The target is a bacterial transcriptional regulator of the MerR family, or possibly a single domain of one. The site was a mostly helical surface that included a pair of neighbouring lysines, with tyrosines contributed by a nearby strand.

Target sequence: MKKYFTIGETAALLGVSTQTLRFYDKKSILKPGYTDNENGYRYYTFEQFHYIDRIKYLQKMNMSLSDIKTIMESGDKIN

The binder was an antibody Fv, starting from: VH: EVQLQESGPSLVKPSQTLSLTCSVTGDSITNNPWSWIRKFPGNKLEYMGYIDMEGDSEYHPSLKSRISITRDTSKNQYYLQLNSVTTEDTATYYCASGDVFVWGAGTTVTVSS VL: DIVLTQSPATLSVTPGDSVSLSCRASQSIYSDLHWYQQKSHESPRLLIKYASTLESGIPSRFSGSGSGTDFTLSINSVETEDFGMYFCQQNMAEFFTFGGGTKLEIK

Here is the predicted structure of the unmutated complex.
């Protein structure tokens, strides 16, 4: 299993756009696992994929983004 | 299936504001980011910017001083405004969705006296 | 911005020829490169996504290869409907960029 996935690879595998993943980062809903400080490229880990799927699911259920952010910030307590 | 259609004037005078509308069907515009792309005479494509799922926009730095991308969620439309146009802004303008784009039909805008 | 350089600018061929089009990136974009066809007065049509994945509905004579900085679109046995413009596009950076295009025209 490769350790890091590019933002494009992650988007393709999970059926989202890279712009959506950038949005999650910009709004502090989900930060990339690694950001290269020379070029700003975002990389994601396999362990993060279920968080991305969870965010997608909550958005499809019409949950507000502020509520999603609150849930993701409290997710460490649940898991 | 998502469909995008541009509308607006085909002719704009220099120094005026170019205003275009993208009408989206098949999905809510709050579910995805949405982009504007243009193709110049000579086939150069330029990514102009996008509006995110909260209605905040990001613009290519070369256009940031003159561009505005906005939306109206009740009409399921998003908009391009490009201020202070010159003949160099003559292009075909596309609205687009995703990273490997679903493209609108495109609308050609000529900037001329 | 990431610069994508396409070559050749124009490729003149006879139907039945096999051809390859090049796209080179100014820095590594891994496999985050996509190929489009655009015919006159039409919107771009996605052919290949993520360097090598053929889009549904695209004929199998189209294929893509490469990673990092050097990418190739190949057309095995060009057909008359294949003439037009071909563009590469990257989605690694926030502001996507496109190559300058290769015109595929009849000899």
């Amino acid at each position: 299993m490769k350790k890091y996935f590019t933002i494009g690879e992650t988007a393709a595998l999970l059926g989202v756009s890279t712009q959506t993943l950038r949005f999650y980062d910009k709004k502090s809903i989900l930060k990339p696992g690694y950001t290269d400080n020379e070029n700003g490229y975002r990389y994601y880990t396999f362990e993060q994929f279920h968080y991305i799927d969870r965010i997608k699911y909550l958005q499809k259920m019409n949950m507000s983004l502020s509520d999603i952010k609150t849930i993701m910030e409290s997710g460490d307590k649940i898991n | 299936e998502v469909q995008l259609q541009e509308s607006g004037p085909s002719l704009v005078k220099p120094s005026q504001t170019l205003s275009l509308t993208c009408s989206v069907t098949g999905d809510s515009i709050t579910n995805n980011p949405w982009s504007w792309i243009r193709k110049f005479p000579g086939n150069k494509l330029e990514y102009m910017g996008y509006i995110d799922m909260e209605g905040d926009s990001e613009y290519h730095p070369s256009l940031k001083s003159r561009i505005s991308i906005t939306r109206d969620t009740s009409k399921n439309q998003y908009y391009l405004q490009l201020n202070s146009v010159t003949t160099e802004d003559t292009a075909t303008y596309y609205c687009a969705s995703g990273d490997v784009f679903v493209w609108g039909a495109g609308t050609t805008v000529t900037v001329s006296s | 911005d990431i610069v994508l350089t396409q070559s050749p600018a124009t490729l003149s061929v006879t139907p039945g020829d096999s051809v390859s089009l090049s796209c080179r990136a100014s820095q590594s974009i891994y496999s985050d490169l996509h190929w489009y066809q655009q015919k006159s007065h039409e919107s771009p049509r996605l052919l290949i996504k993520y360097a090598s994945t053929l889009e549904s509905g695209i004929p199998s004579r189209f294929s893509g290869s490469g990673s990092g900085t050097d990418f190739t679109l190949s057309i095995n046995s060009v057909e008359t409907e294949d003439f037009g413009m071909y563009f590469c596009q990257q989605n690694m950076a926030e502001f996507f960029t496109f190559g300058g295009g290769t015109k595929l025209e009849i000899k």

Numbering runs sequentially along each chain and follows no antibody scheme. All structures and binding effects here came from computation, and none was measured.

Mutating heavy-chain aspartate 56 to tyrosine impaired predicted binding, so the aspartate stayed. In CDR-H2, Asp56 had formed a salt bridge with target Lys27, whereas the tyrosine only grazed that lysine. The likely cost was a charge pair that the neutral ring did little to replace.

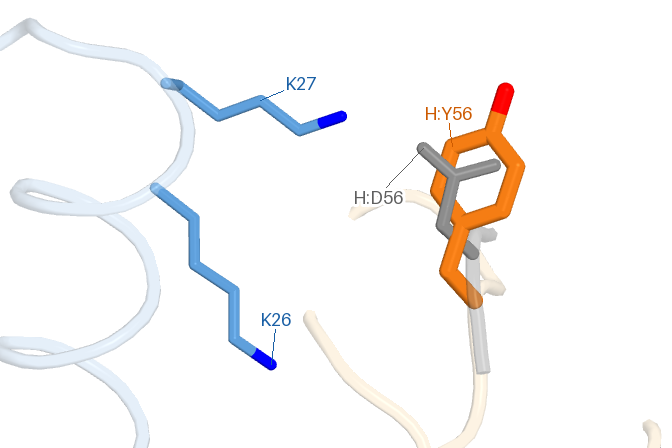
Heavy-chain aspartate 56 to tyrosine, with the old side chain in gray, the new one in orange, and target Lys26 and Lys27 in blue. Dashes in these pictures mark polar contacts in a single prediction; the text follows the consensus of the predictions, so the two can differ.

Following the mutation of heavy-chain proline 33 to serine, the modelled complex was about equally stable. Both residues rested against target Gln19 from CDR-H1, which suggested that this contact did not depend on the proline ring. The working design, meaning the best one so far, kept Pro33.

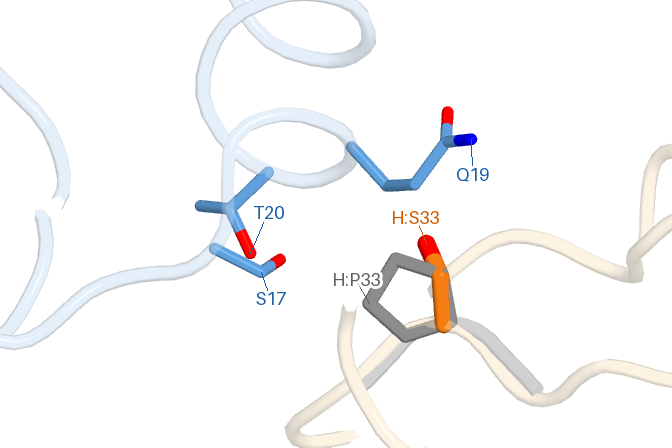
Heavy-chain proline 33 to serine, beside target Ser17, Gln19 and Thr20.

With light-chain methionine 92 changed to isoleucine, predicted affinity rose, and this mutant became the working design. Before and after, this CDR-L3 residue lay against target Thr6 and Tyr41 and hydrogen-bonded through its backbone to target Arg22. Isoleucine is branched and less flexible than methionine, but the unchanged contacts did not explain the gain.

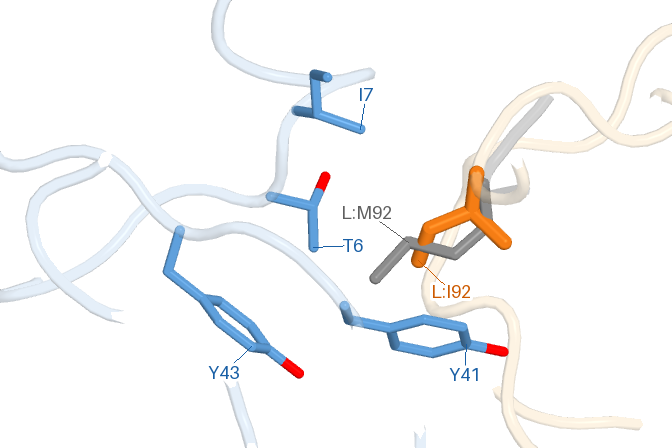
Light-chain methionine 92 to isoleucine, with target Thr6, Ile7, Tyr41 and Tyr43.

The prediction placed heavy-chain methionine 53 to proline above the working design, and the mutation was carried forward. Met53 in CDR-H2 had touched target Thr20, Phe23 and Leu65, and proline kept only Phe23. Around it, however, heavy-chain Pro33 reached target Thr20, heavy-chain Tyr50 gained a hydrogen bond to target Lys26, and heavy-chain Asp52 moved its salt bridge from target Lys26 to Lys27. Proline restricts the backbone, so it may have helped by positioning its neighbours.

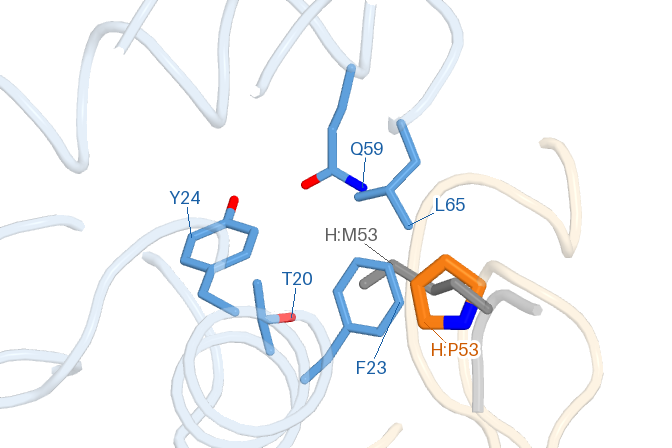
Heavy-chain methionine 53 to proline, near target Thr20, Phe23 and Leu65.

Benchmarked against the working design, a mutant combining heavy-chain proline 53 to methionine, light-chain tyrosine 30 to glutamate and light-chain isoleucine 92 to glutamate ranked far lower for predicted binding and was dropped. Met53 regained target Thr20, but the neighbouring contacts that had arrived with proline disappeared. In CDR-L1, Glu30 kept the hydrogen bond to target Tyr43, but lost target Tyr41 and sat close to the like charge of target Glu9. Glu92 no longer rested on target Thr6. Repulsion, poorer packing and a looser loop could each have contributed.

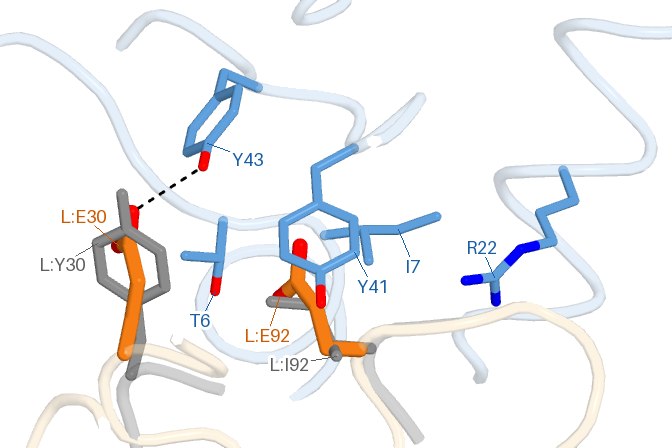
Light-chain isoleucine 92 to glutamate and tyrosine 30 to glutamate, with target Thr6, Arg22, Tyr41 and Tyr43.

According to the prediction, a mutant carrying heavy-chain aspartate 99 to alanine, light-chain serine 28 to tyrosine and light-chain aspartate 32 to arginine bound far worse than the working design. It was discarded. Asp99 in CDR-H3 had nestled against target Ser17 and Thr18, hydrogen-bonding to the Thr18 side chain and the backbone of Thr18 and Gln19. In CDR-L1, the Ser28 backbone had bonded to target Tyr41, and Asp32 to target Thr6 and the Gly8 backbone. The mutant could not be placed reliably on the target, so its contacts were unknown. Alanine cannot make aspartate's side-chain hydrogen bonds, and the larger residues may have crowded the interface, but no single mutation could be blamed.

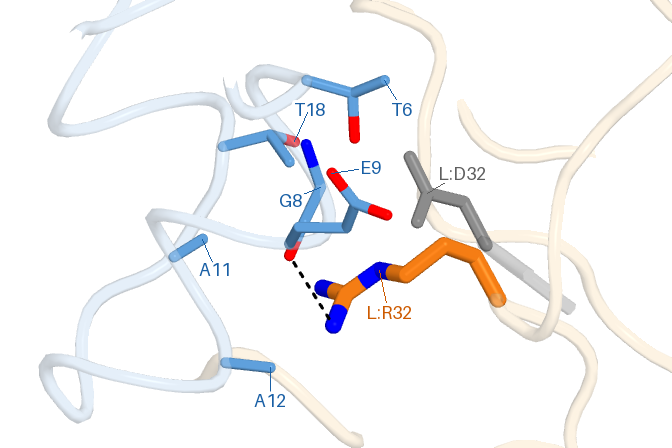
Light-chain aspartate 32 to arginine, near target Thr6, Gly8, Glu9 and Thr18.

Changing heavy-chain aspartate 56 to glutamate weakened modelled binding, so Asp56 was retained. The longer side chain formed salt bridges with both target Lys26 and Lys27, where aspartate had reached only Lys27. Meanwhile, heavy-chain Asp52 switched from Lys27 to Lys26, heavy-chain Tyr50 lost its hydrogen bond to Lys26, and light-chain Asn91 lost its backbone bond to target Arg22. Negative charge alone was apparently not enough here, perhaps because the extra reach disturbed the surrounding network.

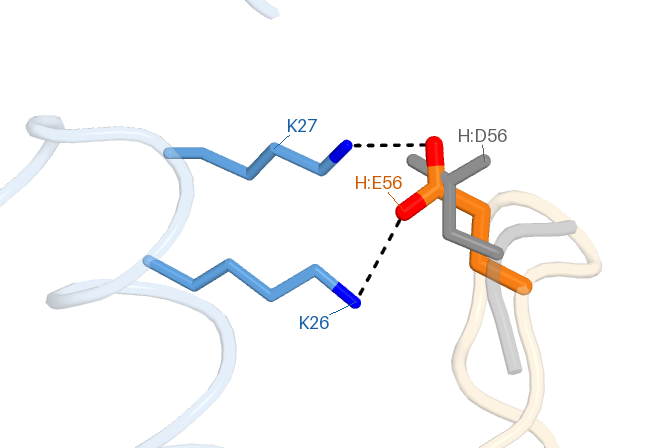
Heavy-chain aspartate 56 to glutamate, beside target Lys26 and Lys27.

After light-chain phenylalanine 96 was mutated to isoleucine, the complex was predicted to be far less stable, and the mutation was rejected. The CDR-L3 ring had pressed against target Gln19, which isoleucine hardly reached. Light-chain Glu94 also lost its backbone hydrogen bond to Gln19, although heavy-chain Ser35 gained a bond to the same glutamine. The broad aromatic face probably supported Gln19 in a way that a smaller, branched side chain could not.

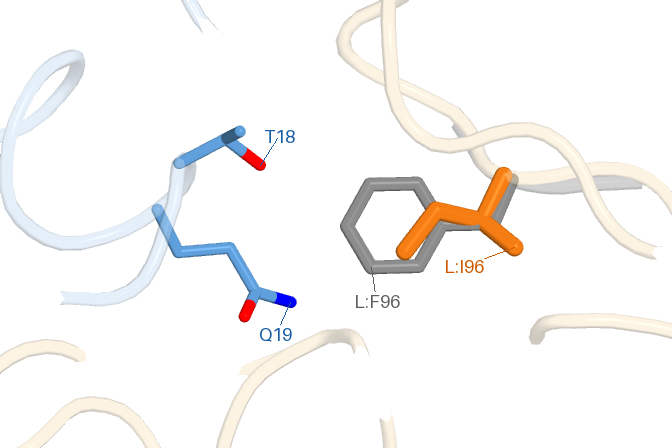
Light-chain phenylalanine 96 to isoleucine, with target Thr18 and Gln19.

With light-chain isoleucine 29 changed to valine, computed affinity held roughly steady. Either residue made only glancing contact with target Tyr41 from CDR-L1, so trimming a carbon presumably removed little that the interface used. Ile29 stayed.

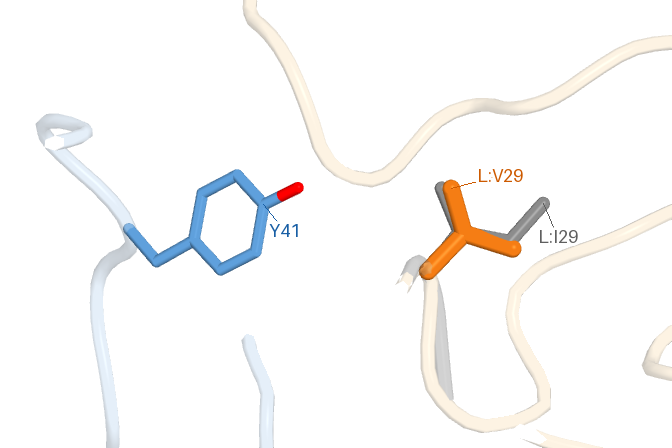
Light-chain isoleucine 29 to valine, near target Tyr41.

Together, heavy-chain asparagine 31 to leucine, light-chain tyrosine 30 to histidine and light-chain aspartate 32 to serine came out above the working design in predicted binding, and all three were adopted. Leu31 in CDR-H1, like the asparagine before it, only brushed target Gln59 and Lys60. His30 stayed against target Thr6 and Tyr41 but lost contact with Tyr43. Ser32 gave up aspartate's hydrogen bonds to target Thr6 and Gly8, and scarcely met Gly8 at all. Elsewhere, light-chain Asn91 gained a backbone hydrogen bond to target Thr18. That bond, or the removal of a negative charge near target Glu9, might have outweighed the losses, but this mutant did not separate the three mutations.

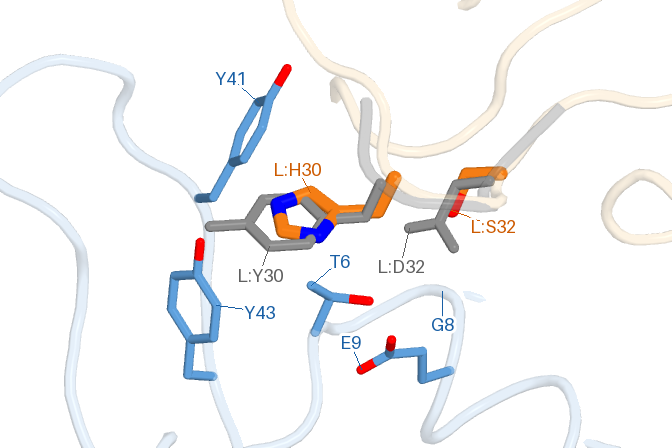
Light-chain tyrosine 30 to histidine and aspartate 32 to serine, with target Thr6, Gly8, Glu9, Tyr41 and Tyr43.

Compared with the working design, the light-chain glutamate 94 to tryptophan mutant ranked far lower for modelled binding and was not kept. Glu94 in CDR-L3 had formed a salt bridge with target Lys26, bonded through its backbone to target Gln19 and lain against target Arg22. Tryptophan preserved only the Arg22 contact. The heavy chain was affected too, as Pro33 lost target Thr20, Tyr50 its bond to Lys26, and Asp99 its bond to the Gln19 backbone. Swapping the acid for a bulky ring seemed to disturb the seating of both chains.

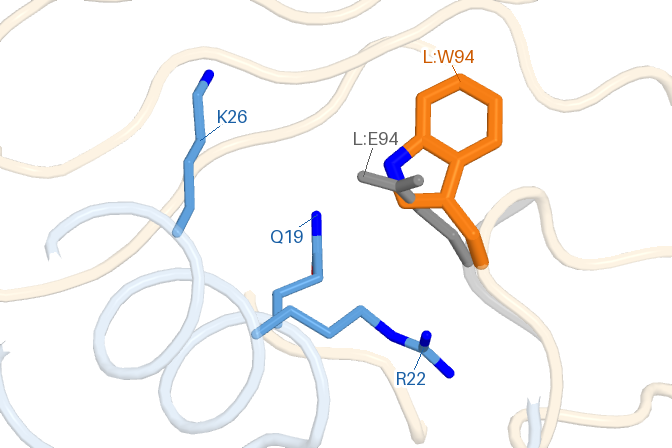
Light-chain glutamate 94 to tryptophan, beside target Gln19, Arg22 and Lys26.

The heavy-chain proline 53 to isoleucine mutant was predicted to bind worse than the working design, which kept its proline. Isoleucine touched target Thr20 as well as Phe23, and light-chain His30 picked up a hydrogen bond to target Tyr43. Yet heavy-chain Pro33 lost Thr20, heavy-chain Tyr50 lost its bond to target Lys26, and heavy-chain Asp52 moved from target Lys27 back to Lys26. This resembled the arrangement with methionine, supporting the idea that loop shape mattered more than extra hydrophobic contact.

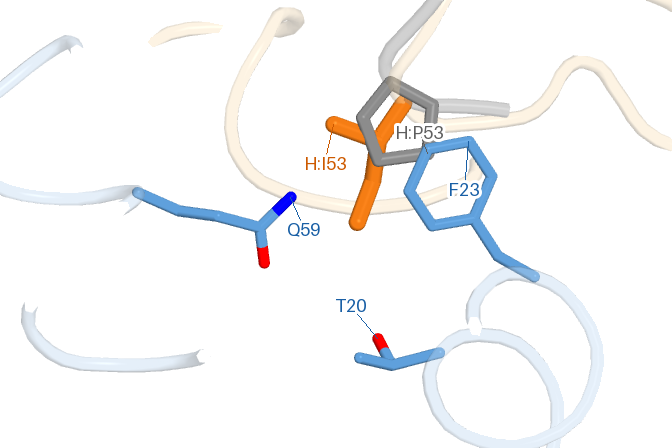
Heavy-chain proline 53 to isoleucine, with target Thr20, Phe23 and Gln59.

Mutating heavy-chain aspartate 52 to leucine severely impaired predicted binding, and Asp52 was kept. Leucine still lay against target Phe23 but could not form the salt bridge with target Lys27, and heavy-chain Tyr50 lost its hydrogen bond to target Lys26. Since the two side chains branch similarly, the missing carboxylate was the likeliest cause.

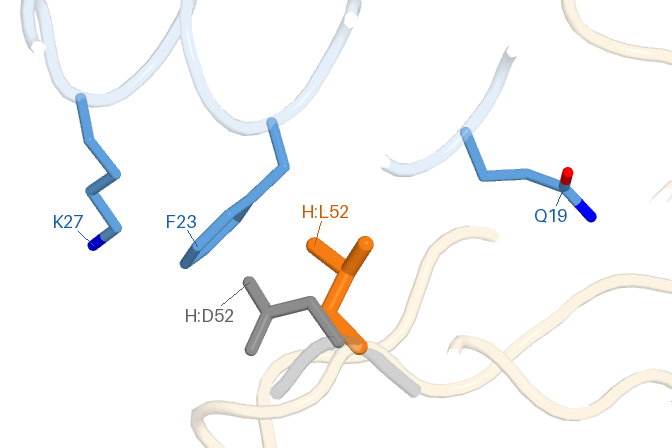
Heavy-chain aspartate 52 to leucine, near target Gln19, Phe23 and Lys27.

Following the reversion of light-chain histidine 30 to tyrosine, the computed complex was about as stable as before, so His30 remained. Both rings sat against target Thr6 and Tyr41, and tyrosine restored the hydrogen bond to target Tyr43 without evident benefit. The earlier gain from the triple mutant therefore probably came from light-chain Ser32, heavy-chain Leu31 or both.

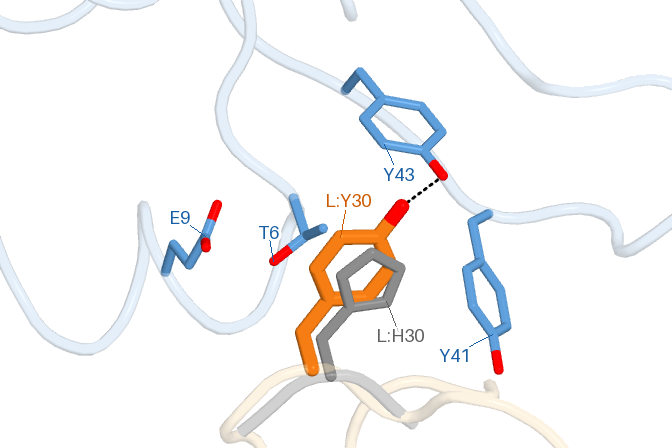
Light-chain histidine 30 to tyrosine, with target Thr6, Glu9, Tyr41 and Tyr43.

With light-chain isoleucine 92 returned to methionine, predicted affinity was essentially unchanged, and Ile92 stayed. Methionine kept the contacts with target Thr6, Tyr41 and Arg22 and added target Ile7, while light-chain Asn91 lost its backbone bond to target Thr18. These changes may have cancelled out, and isoleucine's earlier advantage seemed to depend on the surrounding sequence.

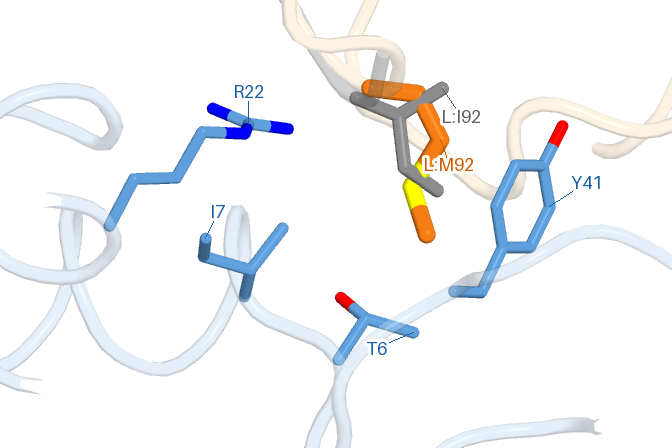
Light-chain isoleucine 92 to methionine, beside target Thr6, Ile7, Arg22 and Tyr41.

The calculation put heavy-chain proline 53 to arginine below the working design, and the mutant was set aside. Arginine maintained contact with target Phe23 and added a hydrogen bond to target Gln59. On the heavy chain, however, Asp52 lost its salt bridge with target Lys27, Glu58 its packing against target Lys26, and Asp99 its bond to the target Gln19 backbone. As with methionine and isoleucine, a local gain appeared to come at the expense of other residues' contacts.

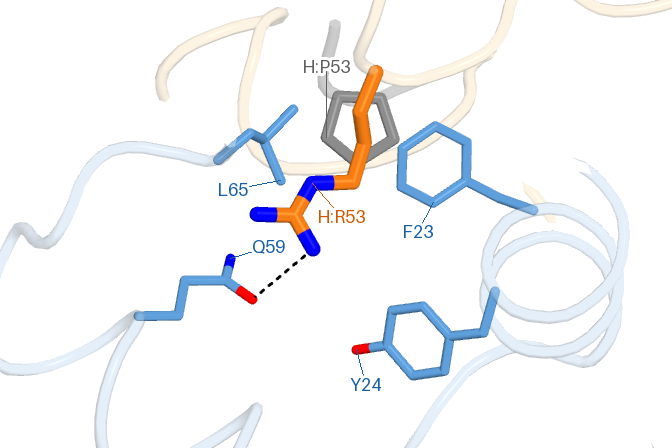
Heavy-chain proline 53 to arginine, with target Phe23, Tyr24, Gln59 and Leu65.

The best design overall carried heavy-chain Leu31 and Pro53 with light-chain His30, Ser32 and Ile92. It was predicted to bind far better than the starting design, and its interface was modelled with confidence.

Final sequence: VH: EVQLQESGPSLVKPSQTLSLTCSVTGDSITLNPWSWIRKFPGNKLEYMGYIDPEGDSEYHPSLKSRISITRDTSKNQYYLQLNSVTTEDTATYYCASGDVFVWGAGTTVTVSS VL: DIVLTQSPATLSVTPGDSVSLSCRASQSIHSSLHWYQQKSHESPRLLIKYASTLESGIPSRFSGSGSGTDFTLSINSVETEDFGMYFCQQNIAEFFTFGGGTKLEIK

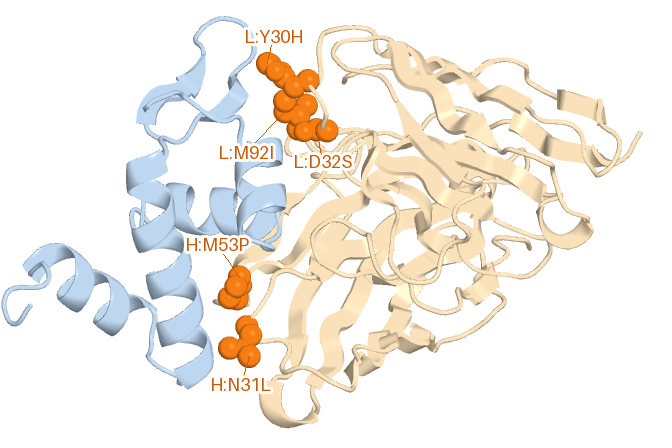
The whole final complex, with the target in pale blue, the binder in pale orange and the side chains that differ from the start as orange spheres.

For this target, the predictions favored an acidic patch facing target Lys26 and Lys27, made of heavy-chain Asp52, Glu54, Asp56 and Glu58 and light-chain Glu94. Single mutations supported Asp52 and Glu94 most strongly, and heavy-chain position 56 preferred aspartate even to glutamate. At heavy-chain 53, against target Phe23, proline outperformed larger residues that touched more of the target. Target Gln19 was better served by an aromatic ring at light-chain 96, while heavy-chain Asp99 supplied hydrogen bonds around target Thr18, although it was never changed alone.

Near target Thr6 and Tyr41, the predictions accepted histidine or tyrosine at light-chain 30 and, in the final background, isoleucine or methionine at light-chain 92. Serine at light-chain 32 was favored only as part of a combination, just as arginine there and glutamates at light-chain 30 and 92 were disfavored only in combinations. The clearest things to avoid were replacing the lysine-facing acids with hydrophobic or aromatic residues, removing the ring at light-chain 96, and gaining a local contact at the cost of the network around it.